Side-chain replacements in a minibinder against ApaG

A proline on a strand of the target, Protein ApaG, lay against an arginine, a tryptophan and a phenylalanine of a 64-residue minibinder. All structures and effects on binding described here were computed predictions, not measurements.

Target sequence: MYRALTRDIEVVVEPFYLEEQSDPEDDRYVWGYRIVISNNSGVAVRLVNRYWNITDQNGQVDEVTGPGVVGEQPRLSPGDTYEYSSGCPLDTPSGLMFGHYQMETDEGELFDVDIPAFSLDSPGLLRVLN

Starting binder sequence: RKYTLSESTQLMDALGKQWREADEEERPKIKAALLRVIAAMHRDGHLRWANFYEPEVRAGRMSF

A model of the two together, with the target as the first chain:
Amino acid sequence: MYRALTRDIEVVVEPFYLEEQSDPEDDRYVWGYRIVISNNSGVAVRLVNRYWNITDQNGQVDEVTGPGVVGEQPRLSPGDTYEYSSGCPLDTPSGLMFGHYQMETDEGELFDVDIPAFSLDSPGLLRVLN
Amino acid sequence: RKYTLSESTQLMDALGKQWREADEEERPKIKAALLRVIAAMHRDGHLRWANFYEPEVRAGRMSF
Repeated sequence: MYRALTRDIEVVVEPFYLEEQSDPEDDRYVWGYRIVISNNSGVAVRLVNRYWNITDQNGQVDEVTGPGVVGEQPRLSPGDTYEYSSGCPLDTPSGLMFGHYQMETDEGELFDVDIPAFSLDSPGLLRVLN
Repeated sequence: RKYTLSESTQLMDALGKQWREADEEERPKIKAALLRVIAAMHRDGHLRWANFYEPEVRAGRMSF
């Protein structure tokens, strides 16, 4: 698990390789990731935008930005938790993801919450060093 | 016109939410719209992402 904390808003990421959606012989590698966002602050926030940097092992970069996550812009009151899952395809057996969520307070203040950088690793790559 | 990867993923997110909220009668139209976005992703050079989405959409797994 990977974790970051920004203004008492915690982001936890658990990536997992999706063997059924992958085909290494065709350079198709797919991961899912589960994200848990916890508002441990004293103010309510709404997740308004996301940014992702997705970099494969050869340095090829995809950047994704857009409103919300999975079509939602959840509002988190103090103490609330929001969980979602999504996926990421690469052409290489490993890579890296990082980014941020743009949050908005009820007073209209905008600020970024870090998404922890995490590695995308496939089973074959993990056994290379044995 | 050519869409960026971000514009295409925004459409996939919005249509995926519509599909999850739709009743059975409305879902075929939303699936058709999702497939049109995927076709545009192929045309616009977002092949890896189009190939990621297409089997999910065809199988009715709109949880991306």

That proline was target Pro89, met by Arg48, Trp49 and Phe52 from the binder's third helix. The binder's first helix ran along target residues from Asp62 to Glu72.

In trial 1, under p.Phe52Val, predicted affinity moved sharply downward. Binder Phe52 had rested against target Val30, Gly87 and Pro89, whereas the variant could not be placed reliably on the target. Valine was probably too short to cover this nonpolar patch.

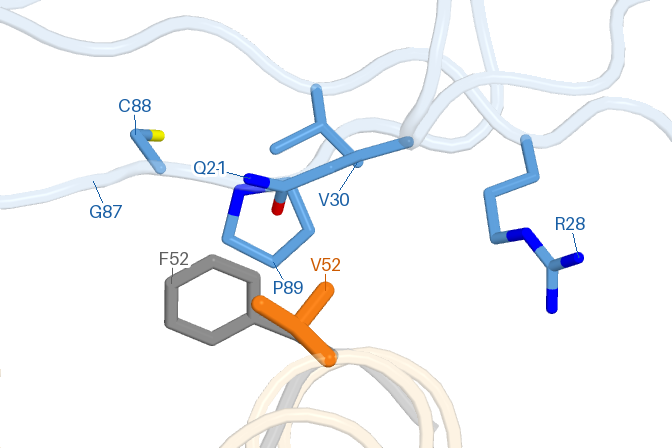
The site of p.Phe52Val near target Val30, Gly87 and Pro89, with the old side chain gray, the new one orange and target residues blue. Here and below, any dashes link polar atoms that lie close in one sampled model; the text follows the consensus of the predictions, so the two can differ.

In trial 2, with p.Pro55Ser, recognition of the target was expected to continue essentially unaltered. Neither residue at this third-helix position kept a steady hold on ApaG. Elsewhere, binder Arg61 reached target Gln21 and binder Phe64 gained a backbone hydrogen bond to target Ser86, while binder Asn51 lost its bond to target Arg28.

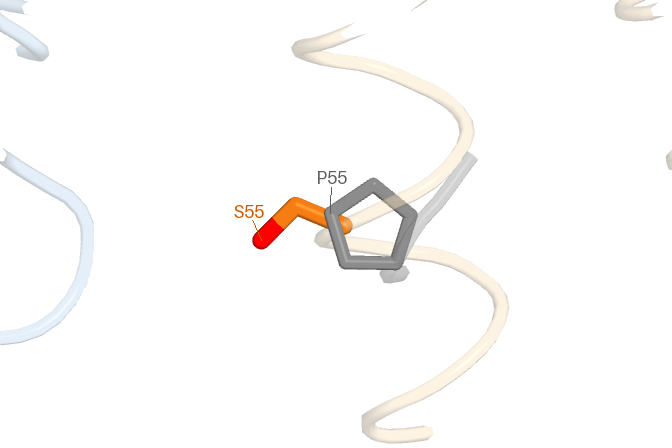
The site of p.Pro55Ser, with no target residue near enough to draw.

In trial 3, the modelled affinity of the variant with p.Lys17Glu and p.Phe52Ile decreased greatly. Binder Lys17, in the first helix, had formed a salt bridge with target Glu72, which a glutamate might repel, and isoleucine removed the ring beside target Pro89. No dependable complex emerged, and the effects could not be separated here.

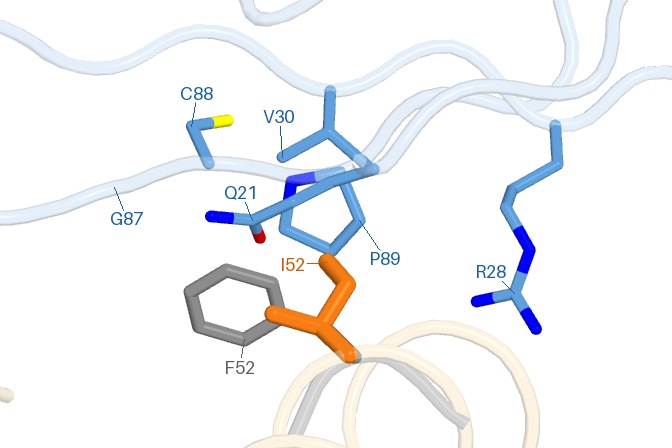
The site of p.Phe52Ile near target Val30, Gly87 and Pro89, with the variant laid onto the earlier design's pose.

In trial 4, predicted binding after p.Asp13Trp and p.Trp49Tyr deteriorated severely. Binder Asp13 had paired with target Arg50, while binder Trp49 had touched target Ile54, Cys88 and Pro89 and hydrogen-bonded to Asp62. The variant's placement was uncertain. Added bulk at position 13, loss of the broad indole at 49, or both could have been responsible.

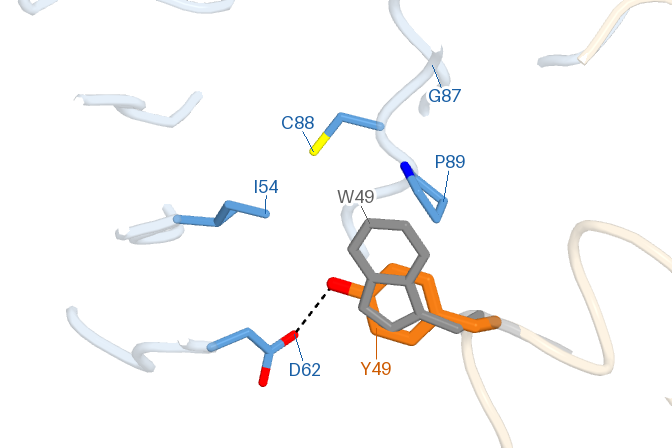
The site of p.Trp49Tyr near target Ile54, Asp62, Cys88 and Pro89.

In trial 5, the variant with p.Phe52Trp and p.Phe64Leu was predicted to lose affinity. Binder Trp52 kept the phenylalanine's partners and added a hydrogen bond to target Gln21. At the binder's tail, Phe64 had grazed target Val70 and Ser86, and leucine grazed only Ser86. These contacts did not clearly explain the loss, and the starting design remained the running best.

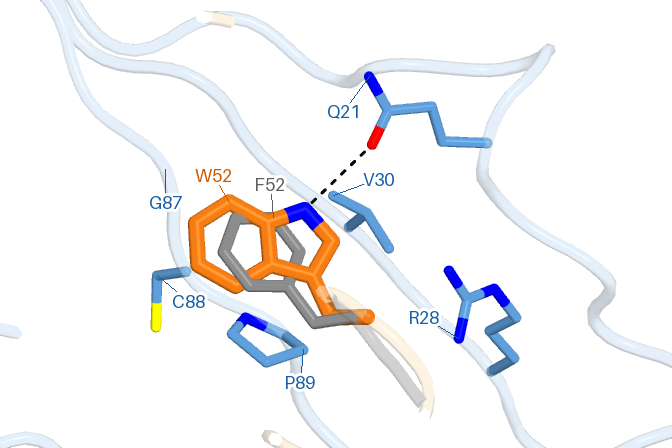
The site of p.Phe52Trp near target Gln21, Val30, Gly87 and Pro89.

In trial 6, under p.Glu56Asn, computed affinity moved upward. The binder's third-helix glutamate had only brushed target Gln21, but asparagine hydrogen-bonded to it, suggesting that a shorter, neutral amide suited this partner. Binder Thr9 also met target Val64, and the backbone of binder Phe64 bonded to target Ser86. This variant became the running best.

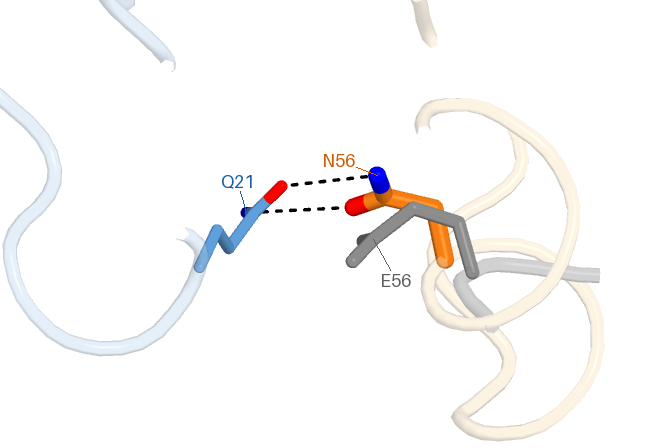
The site of p.Glu56Asn beside target Gln21.

In trial 7, with p.Leu11Met and p.Leu47Asn, recognition was predicted to improve. These binder positions, in the first and third helices respectively, had no lasting contact with ApaG before or after. Any benefit was presumably indirect, and neither replacement could be credited alone. Both were carried forward.

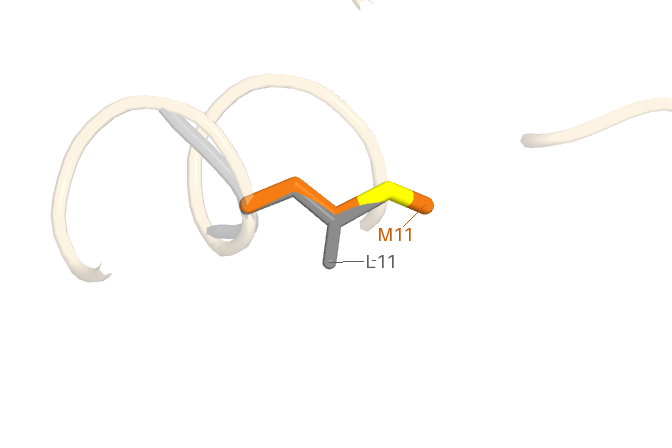
The site of p.Leu11Met, with no target residue near enough to draw.

In trial 8, the p.Arg48Tyr variant's predicted affinity decreased steeply. Binder Arg48 had formed salt bridges with target Asp62 and Asp91, hydrogen-bonded to the backbone of Pro89 and lain along Pro89, Leu90 and Asp91. Tyrosine gave no trustworthy complex, probably because a neutral ring could not replace a positive group between acidic side chains.

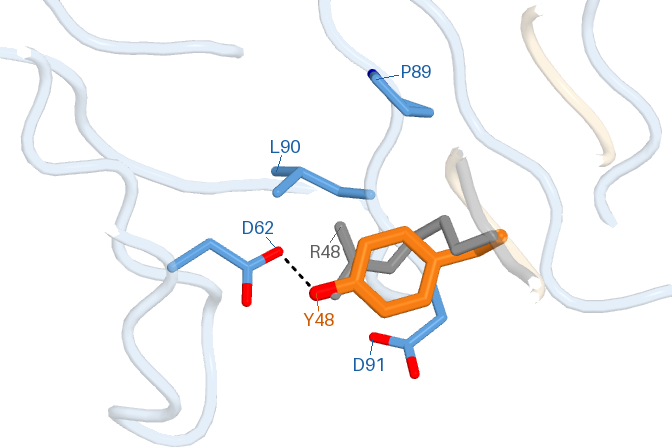
The site of p.Arg48Tyr near target Asp62, Pro89, Leu90 and Asp91.

In trial 9, modelled binding after p.Gln10His remained comparable. Binder Gln10, in the first helix, had hydrogen-bonded to the backbone of target Thr65 and touched Gly66 and Pro67. Histidine touched only Pro67, so the bond was apparently dispensable or offset by ring packing. The replacement was not kept.

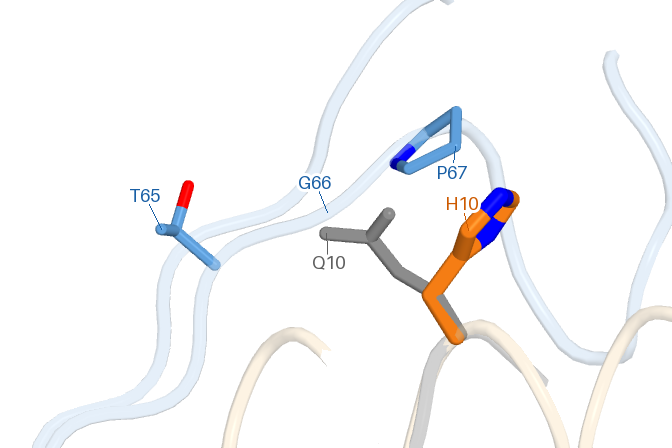
The site of p.Gln10His near target Thr65, Gly66 and Pro67.

In trial 10, the p.Phe52Ile variant was predicted to lose much of its affinity. Isoleucine still reached target Val30, Gly87 and Pro89, and binder Phe64 settled against target Ser86 and Gly87. However, binder Thr9 let go of target Val64, and binder Gln10 of target Thr65 and Gly66. A branched side chain may have seated the binder differently from a flat ring, even with the same neighbours.

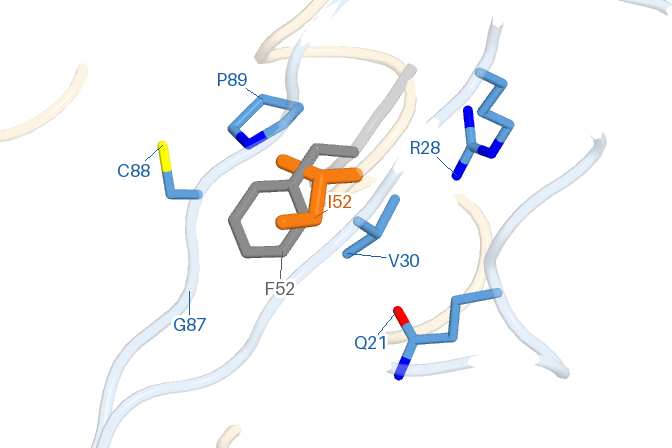
The site of p.Phe52Ile near target Val30, Gly87 and Pro89.

In trial 11, under p.Arg48Met, expected affinity moved far downward. Methionine preserved the arginine's packing along target Pro89, Leu90 and Asp91 but lost the salt bridges and the backbone hydrogen bond. Together with the tyrosine result, this implied that the position needed charge and hydrogen bonding as well as bulk.

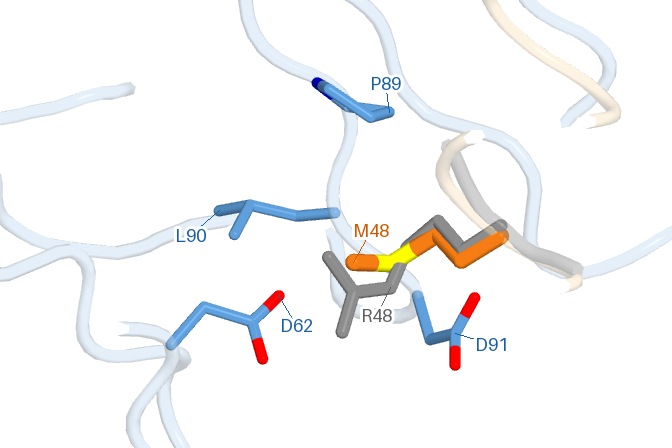
The site of p.Arg48Met near target Asp62, Pro89, Leu90 and Asp91.

In trial 12, with p.Gln10Tyr, recognition was expected to improve. Like histidine, tyrosine gave up target Thr65 and Gly66 and retained Pro67, while binder Thr9 lost touch with target Val64. Aromatic faces often stack well on proline, and tyrosine's larger ring may have done so better than histidine's. This variant became the running best.

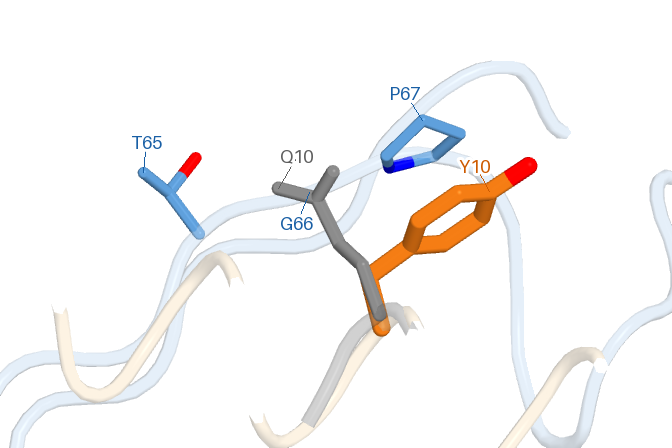
The site of p.Gln10Tyr near target Thr65, Gly66 and Pro67.

In trial 13, the p.Asp13Ala variant's computed affinity was roughly maintained. Alanine kept this first-helix position against target Val70 but lost the salt bridge to Arg50. The bridge from binder Lys17 to target Glu72 also disappeared, as did a backbone hydrogen bond that binder Phe64 had by then formed with target Gly87. The ion pairs may have contributed little because water competes for charged groups. Asp13 was retained.

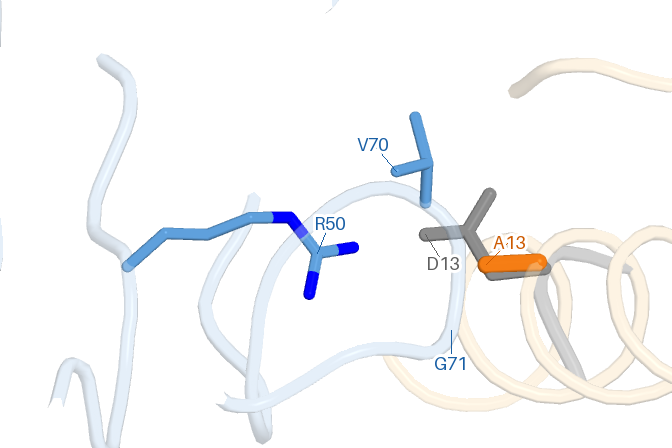
The site of p.Asp13Ala near target Arg50, Val70 and Gly71.

In trial 14, predicted binding after p.Arg61Glu and p.Phe64Asp deteriorated greatly. In the binder's tail, position 61 lost its faint contact with target Gln21, and position 64 exchanged backbone hydrogen bonds to target Ser86 and Gly87 for a glancing touch on Ser85. Binder Asn56 also lost its bond to target Gln21. Added negative charge or the missing ring may have displaced the tail, but neither replacement was tested alone.

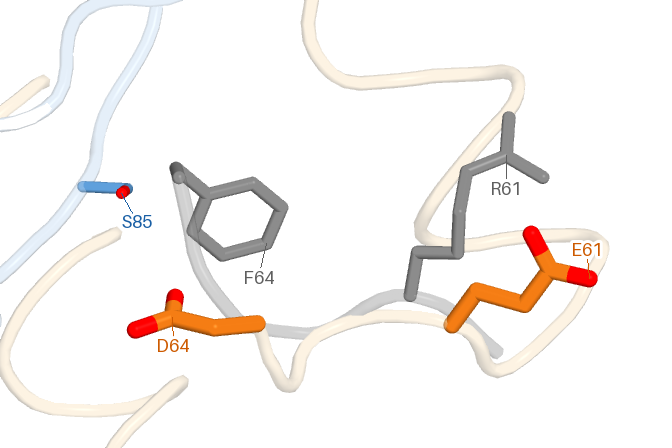
The sites of p.Phe64Asp and p.Arg61Glu with target Ser85, the old binder laid onto the new pose.

In trial 15, the p.Asp13Glu variant was predicted to keep about the affinity of the running best. The longer acid preserved the contacts with target Arg50 and Val70 and added a hydrogen bond to the Val70 backbone, while binder Phe64 lost its bond to target Gly87. As with alanine, the position appeared tolerant, and the replacement was not kept.

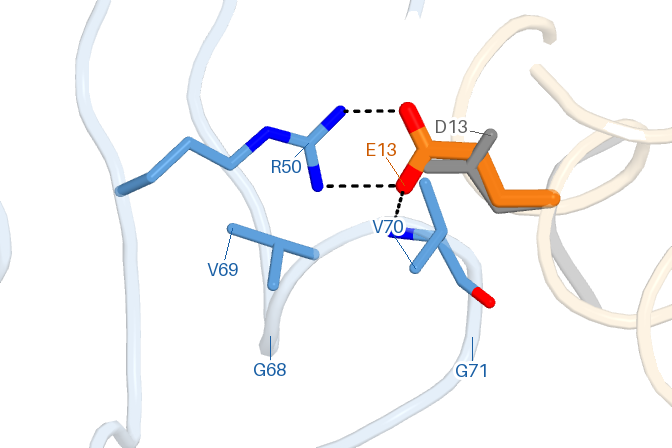
The site of p.Asp13Glu near target Arg50, Val70 and Gly71.

In trial 16, under p.Asn51Met, modelled affinity did not move appreciably. Binder Asn51, in the third helix, had made a backbone hydrogen bond to target Arg28, and methionine leaned against that residue instead. The exchange seemed about even, and Asn51 stayed.

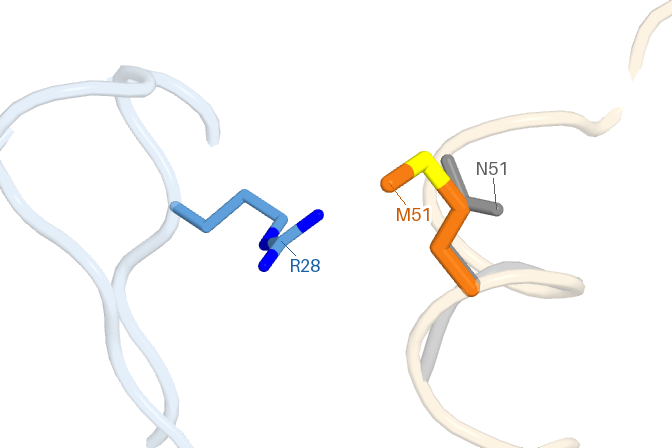
The site of p.Asn51Met beside target Arg28.

The best design overall came from trial 12. It carried p.Gln10Tyr, p.Leu11Met, p.Leu47Asn and p.Glu56Asn, and its predicted binding was far better than the starting design's, with a confidently modelled interface.

Final binder sequence: RKYTLSESTYMMDALGKQWREADEEERPKIKAALLRVIAAMHRDGHNRWANFYEPNVRAGRMSF

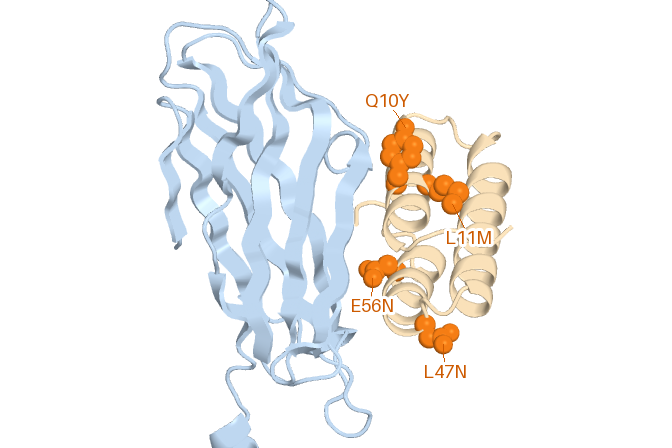
The whole final complex, with the target pale blue, the binder pale orange and side chains that differ from the start as orange spheres.

Against ApaG, the predictions favored a binder centred on target Pro89, with arginine at binder position 48 bridging target Asp62 and Asp91, and phenylalanine at 52 covering target Val30, Gly87 and Pro89. Binder Trp49 shared this patch, although it was never changed alone. They also favored tyrosine at 10 against target Pro67, asparagine at 56 beside target Gln21, binder Met11 and Asn47 as a pair, and a tail whose backbone could bond to target Ser86 and Gly87. Binder position 13 tolerated alanine or glutamate, and 51 tolerated methionine. The predictions argued against uncharged side chains at 48, branched aliphatic ones at 52, and acids placed together at 61 and 64.